The target was a protein from Enterococcus, annotated as containing a bacterial transcription activator effector binding domain. Its binding site spanned helices, strands and loops, with a mix of aromatic, aliphatic and polar side chains. The binder was a nanobody.

Target sequence: METIRFIRLPKCKAITSGYAYNEEPFQKNGKLELFDSFWSKLDQSRVDNWYSRDYLMYGREQDAMIWYYAVPDDFDQDVSPWEVVELEGGLYACAAANAGSFKDEQQVYGEIKKYIADSERFILDERENHYDLCTVMTPSDAAEALGYSQIEIMVPVRIAEPDSLKK

Starting nanobody: EVQLVESGGGLVQPGGSLRLSCAASGFSISTYTMAWFRQAPGKEREFVAESNPKGTTAYGASVVGRFTMSRDDSKNTVYLQMNSLRAEDTAVYYCAAKGKTPSGIWLQYWGQGTLVTVSS

Here is the predicted structure of the unmutated complex.
Amino acid sequence: METIRFIRLPKCKAITSGYAYNEEPFQKNGKLELFDSFWSKLDQSRVDNWYSRDYLMYGREQDAMIWYYAVPDDFDQDVSPWEVVELEGGLYACAAANAGSFKDEQQVYGEIKKYIADSERFILDERENHYDLCTVMTPSDAAEALGYSQIEIMVPVRIAEPDSLKK
Amino acid sequence: EVQLVESGGGLVQPGGSLRLSCAASGFSISTYTMAWFRQAPGKEREFVAESNPKGTTAYGASVVGRFTMSRDDSKNTVYLQMNSLRAEDTAVYYCAAKGKTPSGIWLQYWGQGTLVTVSS
């Protein structure tokens, strides 16, 4: 049984790590570890710290991980060596999974995909560079106390259009 | 440099057995959830088994009772013992690892895969 939520993310600016290929993700001083250290310091200084605003995704064509940290529209700081990009946003079908379990993530992801495949109203949004997102929901100290963490798996979708409207 | 290198794949008859190994280098598996996935041609990757740092294991429904995953932290290696193999077990088998960054994000790394063919 699914507990799927639909979330619309706005178009926004984000700082990105760029793609991190298999040989980089877990290395000391690797790209993702350095990016983690960078955005975590930036995040500590913000007063609008209500939600996770970092998104990790797997780029299927690149076979690589990429990380984003969303910033306000008026953000203008120099973030070298990182880059600022725009995230298009859009509609996402979302569900929570146990972050420490491949099994649970695969099951939840499969449930989302099946829900969309069975739907007459939604279809996958397969635009170029518009991939699944995931974000950590459980703060680290809560995760230590509970013995598990949750992530939100977010699959991009759009509302299906009748063919007569495309003309 | 981080690597996961699978080995032990090959051709086997239905009802047979194989043991896969995945040797990790560049990091210690002792704090990582290790897993096996498989992908048959034209299909999505399917979860097969996982072992968390506490040694708790879990299995995919299609392999429960036939496959056994184990880990040897001292050798930095995980294993998949596959028994009672069937034609539908034919796939490329991938080793995977996921670990937690200091900020609490779970990152993952994948091996190159090893081919298992079950055929008469």
């Amino acid at each position: 049984m699914e507990t799927i939520r639909f979330i619309r993310l706005p178009k926004c600016k984000a700082i990105t790590s760029g793609y991190a290929y298999n040989e980089e993700p877990f290395q000391k001083n690797g790209k993702l570890e350095l990016f983690d250290s960078f955005w975590s310091k930036l995040d500590q200084s913000r007063v609008d710290n209500w939600y996770s605003r970092d998104y990790l995704m797997y780029g299927r064509e690149q076979d690589a991980m990429i990380w984003y940290y969303a910033v306000p529209d008026d953000f203008d700081q120099d973030v070298s060596p990182w880059e600022v990009v725009e995230l298009e946003g859009g509609l996402y079908a979302c569900a929570a999974a146990n972050a420490g379990s491949f099994k649970d993530e695969q099951q939840v992801y499969g449930e989302i995909k099946k829900y969309i495949a069975d739907s007459e109203r939604f279809i996958l949004d397969e635009r170029e560079n518009h991939y699944d997102l995931c974000t950590v929901m459980t703060p680290s100290d809560a995760a230590e106390a509970l013995g598990y963490s949750q992530i939100e798996i977010m699959v991009p979708v759009r509302i299906a259009e009748p063919d007569s409207l495309k003309k | 440099e981080v690597q996961l290198v699978e080995s032990g794949g090959g051709l086997v008859q239905p009802g047979g057995s194989l043991r896969l190994s995945c040797a990790a280098s560049g990091f210690s598996i002792s704090t990582y959830t290790m897993a096996w996935f498989r992908q048959a041609p034209g299909k999505e990757r399917e979860f097969v088994a996982e072992s968390n740092p506490k040694g708790t294991t879990a299995y995919g429904a299609s392999v429960v009772g036939r496959f056994t995953m184990s880990r040897d932290d001292s050798k930095n290696t995980v294993y998949l013992q596959m028994n009672s193999l069937r034609a539908e077990d034919t796939a490329v088998y991938y080793c995977a690892a996921k670990g937690k960054t200091p900020s609490g994000i779970w990152l993952q790394y994948w091996g190159q895969g090893t081919l298992v063919t079950v055929s008469s």

At the start, the nanobody's framework and CDR loops surrounded target F102, while binder V2, Y32, L107 and Y109 gathered around target F26. CDR3 also reached target D36, W67 and V136. Residues are numbered sequentially along each chain, without an antibody numbering scheme.

All structures here were modeled, and all binding outcomes were predicted from them rather than measured. In each trial, a script made one or more swaps in the best design so far.

## Trial 1: Y59→W, A97→E and S103→M

With Y59→W in CDR2 and A97→E and S103→M in CDR3, predicted binding was greatly reduced. Binder S103 had hydrogen bonded to target D36, and methionine lacks its hydroxyl. Glutamate at 97 put a charge near target F26 and F102, while binder Y59 had bonded to target K103 through its backbone. The variant had no reliable pose, so the damaging swap could not be identified.

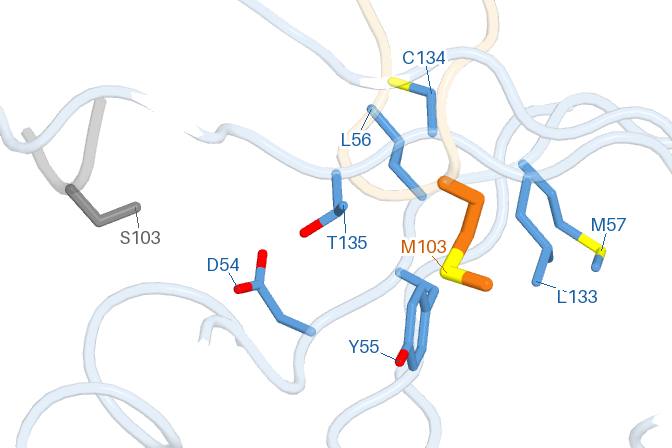
S103→M laid onto the earlier pose near target D54, L56 and T135, with the old side chain gray, the new one orange and target residues blue. Throughout, dashed lines are the polar contacts of just the one model drawn; the text follows the consensus of the predictions, so the two can differ.

## Trial 2: Y59→Q

The CDR2 swap Y59→Q left predicted binding essentially unchanged and was not kept. Glutamine made the same backbone hydrogen bond to target K103 as tyrosine had, which probably explains why the side chain mattered little. Elsewhere, binder R45 lost its backbone bond to target Q106 at no evident cost.

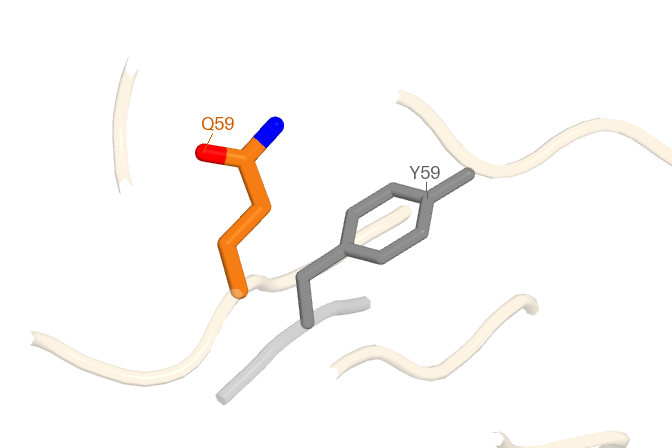
Y59→Q, with no target residue near enough to be drawn.

## Trial 3: A35→E

Predicted affinity was far lower after A35→E in CDR1. The alanine had rested against target F102, and the variant could not be placed with confidence. Glutamate is longer and costly to bury away from water, so both size and charge may have counted against it.

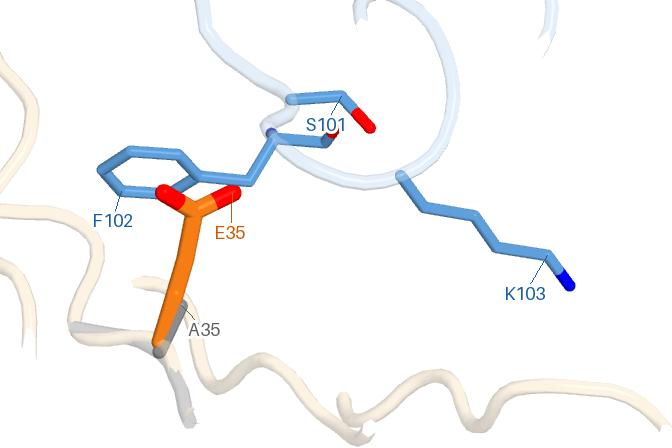
A35→E laid onto the earlier pose, beside target S101, F102 and K103.

## Trial 4: Y109→S

The nanobody carrying Y109→S in CDR3 was predicted to bind more tightly and became the best design so far. Tyrosine had lain against target N22, P25 and F26. Serine still touched F26 and added a hydrogen bond to the backbone of N22.

Binder F27 and A97 also came against target F26, and binder L107 reached target M65, although binder R45 lost its bond to target Q106. The smaller side chain may have let its neighbors settle closer.

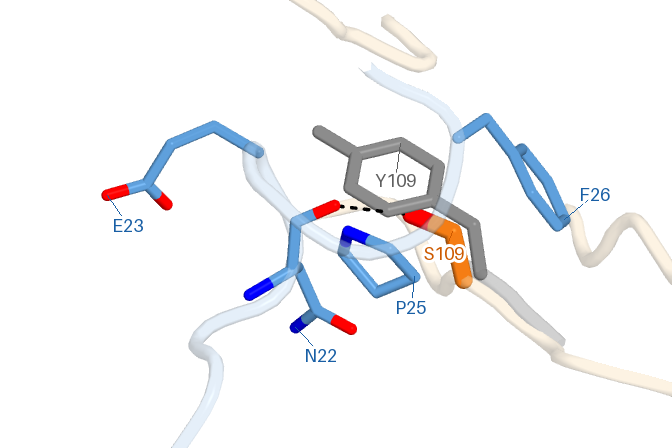
Y109→S beside target N22, E23, P25 and F26.

## Trial 5: Y32→M and L107→H

Pairing Y32→M in CDR1 with L107→H in CDR3 reduced predicted binding. Methionine preserved the contact with target F26. Histidine kept leucine's contacts with target P25, F26 and L32 but not those with L56 and M65. A polar ring plausibly suited this greasy patch less well, though neither swap was tested alone.

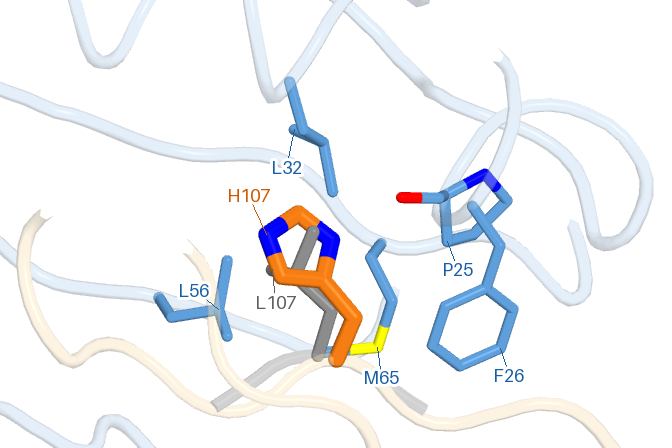
L107→H among target P25, F26, L32, L56 and M65.

## Trial 6: A35→M

With A35→M, the nanobody was predicted to bind much more weakly. Methionine still touched target F102, but binder A96 no longer did, and binder L107 came away from target P25 and F26. Because methionine is uncharged, this suggested that bulk alone at position 35 could disturb the surrounding fit.

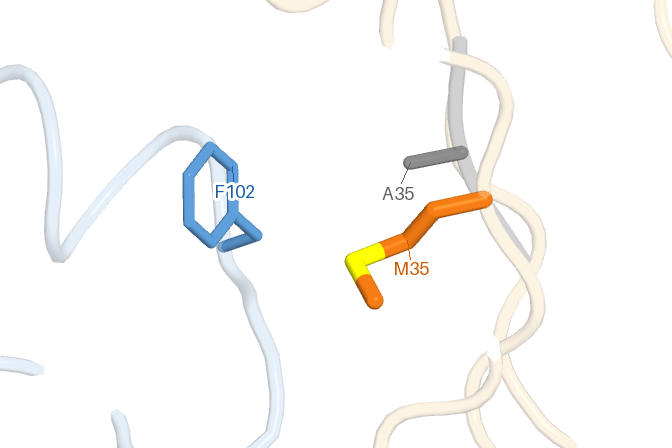
A35→M next to target F102.

## Trial 7: Y32→I, E50→H and A97→Y

One swap in each CDR, Y32→I, E50→H and A97→Y, sharply lowered predicted affinity. Binder Y32 and A97 had both leaned on target F26, while binder E50 had hydrogen bonded to target S101 and the backbone of F102 and K103. Histidine would struggle to copy a carboxylate's bonding pattern, but with no dependable pose, that remained only one possible cause.

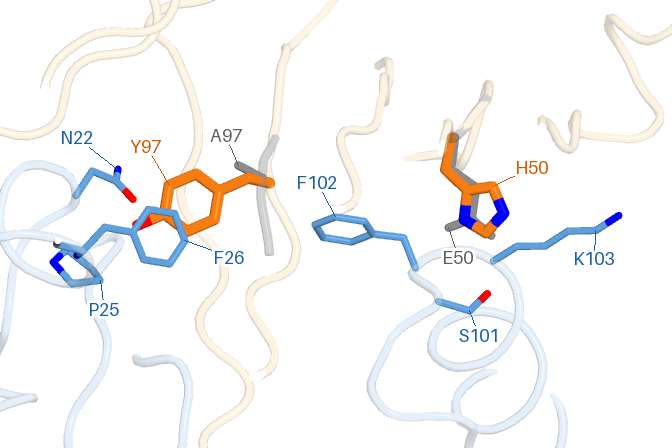
E50→H and A97→Y laid onto the earlier pose, with target F26, S101, F102 and K103.

## Trial 8: Y32→W, A35→P and L107→K

Y32→W and A35→P in CDR1, together with L107→K in CDR3, greatly reduced predicted binding. No trustworthy pose emerged, and each swap had a possible drawback. Tryptophan added bulk beside target F26, proline constrained the backbone next to target F102, and lysine brought a charge to the hydrophobic patch around target L32 and M65.

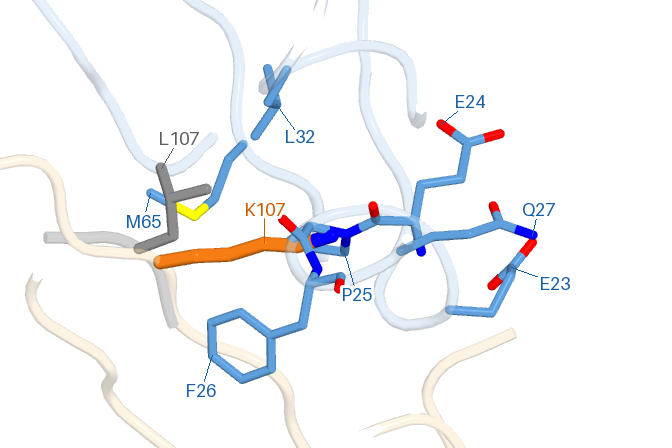
L107→K laid onto the earlier pose, near target P25, F26, L32 and M65.

## Trial 9: G104→P, I105→V and S109→P

The CDR3 swaps G104→P, I105→V and S109→P gave lower predicted affinity. The nanobody shifted on the target: position 105 left target W67 and V136 and only grazed Q106, while binder P109 held no steady contact in place of serine's bond to target N22. Binder S103 also lost a hydrogen bond to target D36. The new prolines may have forced the loop into another shape.

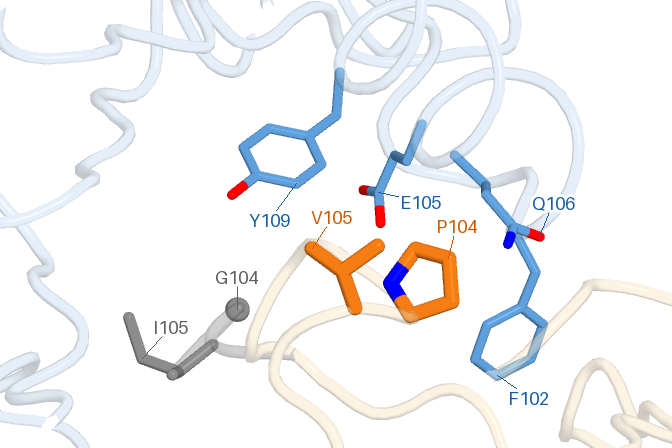
I105→V and G104→P, with the old binder laid onto the new pose near target F102, E105, Q106 and Y109.

## Trial 10: F27→L

Predicted affinity stayed about the same with F27→L in CDR1, so phenylalanine was retained. Leucine took over the contact with target F26, suggesting that an aliphatic side chain could do the ring's job. Binder W106 gained a hydrogen bond to target S149, while binder A97 lost touch with target F26.

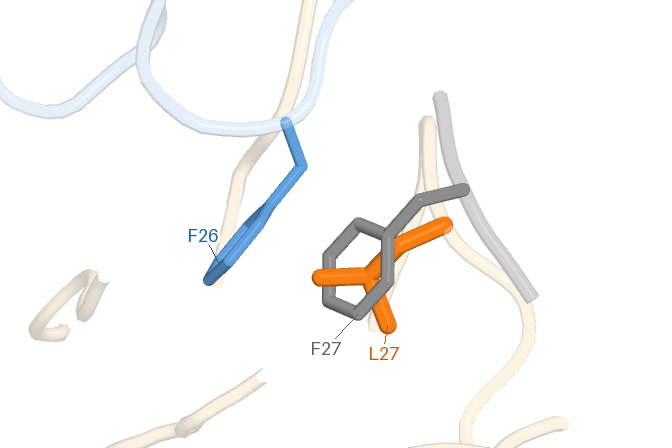
F27→L beside target F26.

## Trial 11: A35→I

The A35→I variant was predicted to bind more weakly. Isoleucine maintained contact with target F102, but binder F37 and A96 lost theirs, and binder K98 came off target G100. The penalty was milder than with methionine, yet the likely cause was similar: a larger residue crowded out its neighbors.

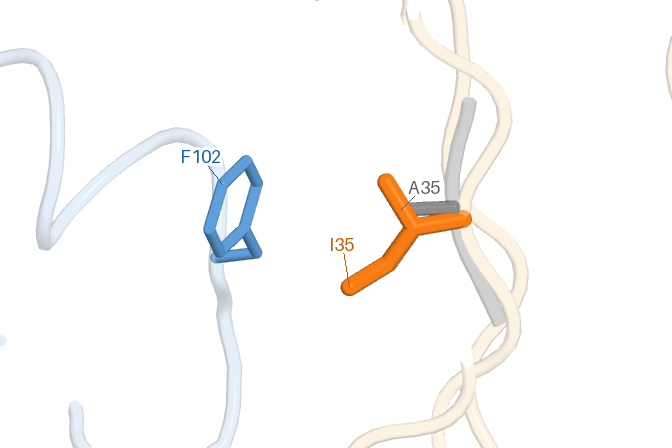
A35→I next to target F102.

## Trial 12: A35→P, T101→S and I105→T

Combining A35→P with the CDR3 swaps T101→S and I105→T reduced predicted binding. Binder position 101 stayed at the fringe of the interface, and T105 held on to target W67 while trading V136 for L56. Proline touched target F102, but binder A96 and K98 lost contact with target F102 and G100, respectively. That echo of A35→I made position 35 a suspect, without isolating it.

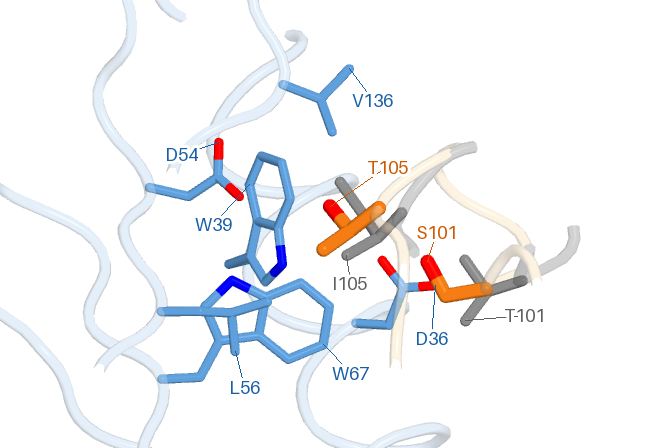
I105→T and T101→S near target D36, L56, W67 and V136.

## Trial 13: P102→S and I105→T

P102→S and I105→T, both in CDR3, improved predicted binding and joined S109 in the best design so far. Binder P102 had made no lasting contact, whereas serine bonded to target D36 through its backbone. Unlike proline, serine has a backbone NH to offer a carboxylate.

Binder T101 and S103 also gained contacts with target D36, while T105 kept target W67 and lost V136. A closer fit around the aspartate was a plausible explanation, though the swaps were not separated.

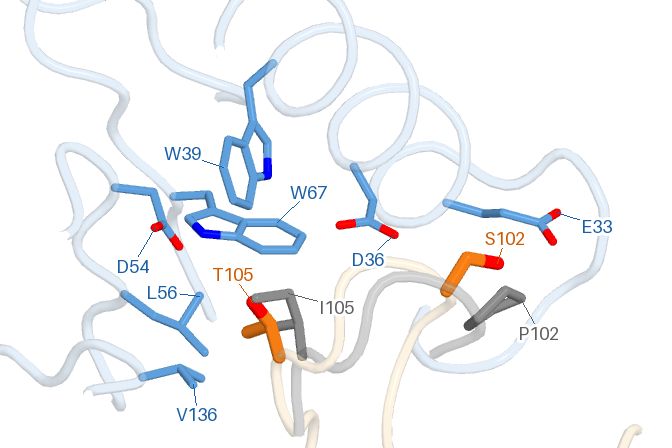
I105→T and P102→S near target E33, D36, W67 and V136.

## Trial 14: F27→I, G104→L and Q108→T

After F27→I in CDR1 and G104→L and Q108→T in CDR3, predicted affinity was much lower. Isoleucine still met target F26, and leucine reached target S140. Threonine stayed against target F102 but lacked glutamine's contact with target Y58 and hydrogen bond to E105. Its shorter reach may have mattered, as may the loss of a flexible glycine or of binder E1 and V2 contacts with target E23.

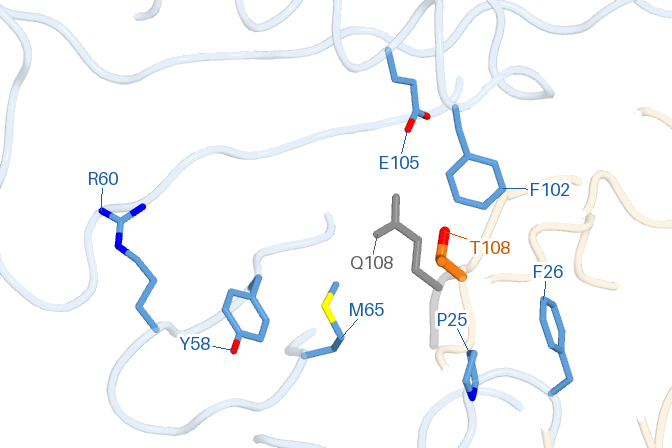
Q108→T among target F26, Y58, F102 and E105.

## Trial 15: T33→S, K98→Q and T105→V

T33→S in CDR1, with K98→Q and T105→V in CDR3, gave higher predicted affinity, and all three were carried forward. Serine preserved threonine's bond to the target G100 backbone and its contact with F102. Glutamine replaced lysine's salt bridge to target E105 with a hydrogen bond and gave up the bond to the target A99 backbone. Valine kept target W67 and recovered V136.

Nearby, binder E50 gained contact with target F102 but lost its bond to S101. A neutral residue at 98 may have been easier to bury, and valine may have suited its nonpolar neighbors, but the gain belonged to the set.

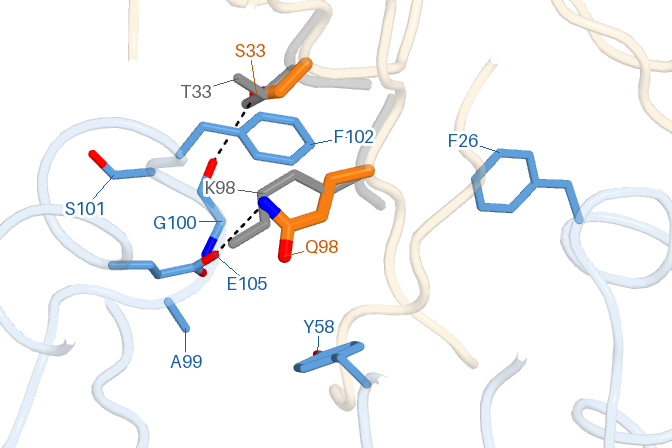
K98→Q and T33→S around target A99, G100, F102 and E105.

## Trial 16: F27→H

On its own, F27→H greatly reduced predicted binding. Histidine only brushed target F26, where phenylalanine had packed against it. Farther away, binder Y59 and S102 lost their backbone bonds to target K103 and D36. Since leucine had been tolerated in an earlier design, this position seemed to need hydrophobicity more than a ring.

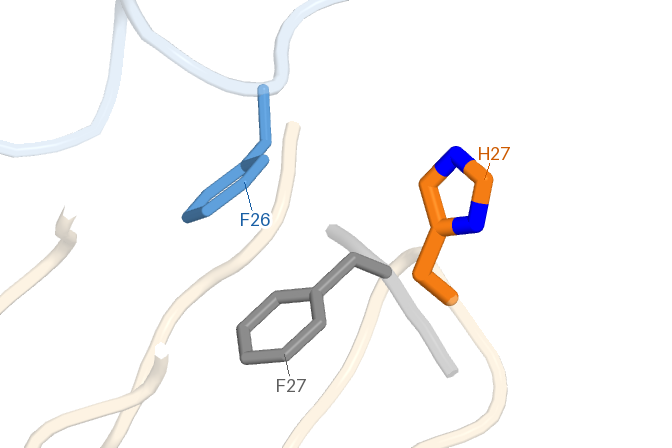
F27→H beside target F26.

## Trial 17: Y32→H, S33→E and G104→D

Y32→H and S33→E in CDR1, plus G104→D in CDR3, made no clear difference to predicted binding and were not adopted. Histidine stayed against target F26. Glutamate kept contact with target F102 but lost serine's bond to the G100 backbone, while aspartate gained a bond to target S140. These changes may have offset one another.

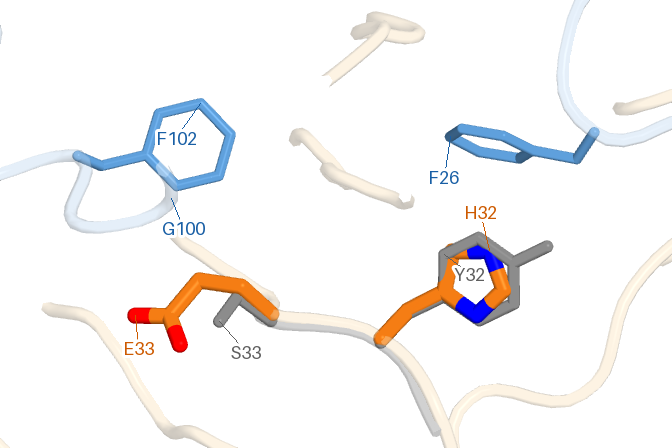
S33→E and Y32→H with target F26, G100 and F102.

## Trial 18: E50→N and S102→P

The variant with E50→N in CDR2 and S102→P in CDR3 was predicted to bind far more weakly. It had no convincing pose. Asparagine, shorter and neutral, may have missed the backbone of target F102 and K103, and proline removed an NH from the loop facing target D36. Earlier designs had docked with binder P102, which cast more suspicion on E50→N without proving it responsible.

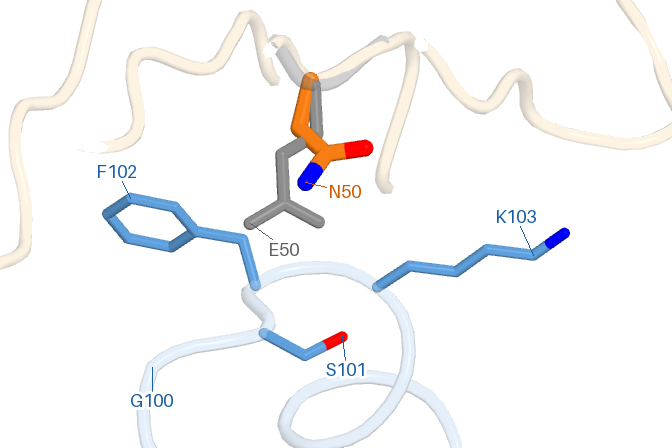
E50→N laid onto the earlier pose, near target G100, S101, F102 and K103.

## The best design and its lessons

The best design overall came from trial 15 and was predicted to bind much more tightly than the starting nanobody, with a confidently modeled interface. Its net swaps were T33→S, K98→Q, P102→S, I105→V and Y109→S.

Final nanobody: EVQLVESGGGLVQPGGSLRLSCAASGFSISTYSMAWFRQAPGKEREFVAESNPKGTTAYGASVVGRFTMSRDDSKNTVYLQMNSLRAEDTAVYYCAAQGKTSSGVWLQSWGQGTLVTVSS

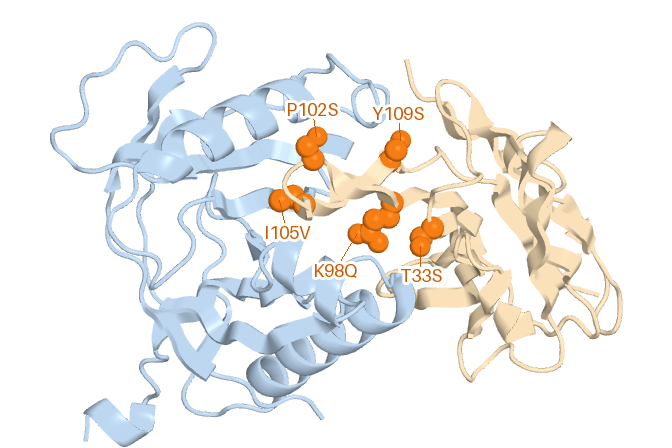
The final complex, with the target pale blue, the binder pale orange and the side chains that differ from the start as orange spheres.

Around target F102, the predictions favored a close-fitting pocket that included binder A35, F37, F47 and A96. Alanine at 35 did better than every replacement tried. Polar residues completed the rim: binder S33 and E50 bonded to the target backbone, and Q98 to target E105. Both variants lacking E50 fared very poorly, though each carried other swaps.

Around target F26, they favored a hydrophobic side chain at binder position 27, either phenylalanine or leucine, and a small hydrogen-bonding serine at 109. Evidence for the rest of CDR3 came from combined swaps. It pointed to leucine at 107 for target L32 and M65, valine at 105 for target W67 and V136, glutamine at 108 for target Y58, and serines at 102 and 103 for target D36.

The changes to avoid, by these predictions, were added bulk at binder position 35 and histidine at 27, and more tentatively polar residues at 107 or prolines in the stretch of CDR3 that ran along the target.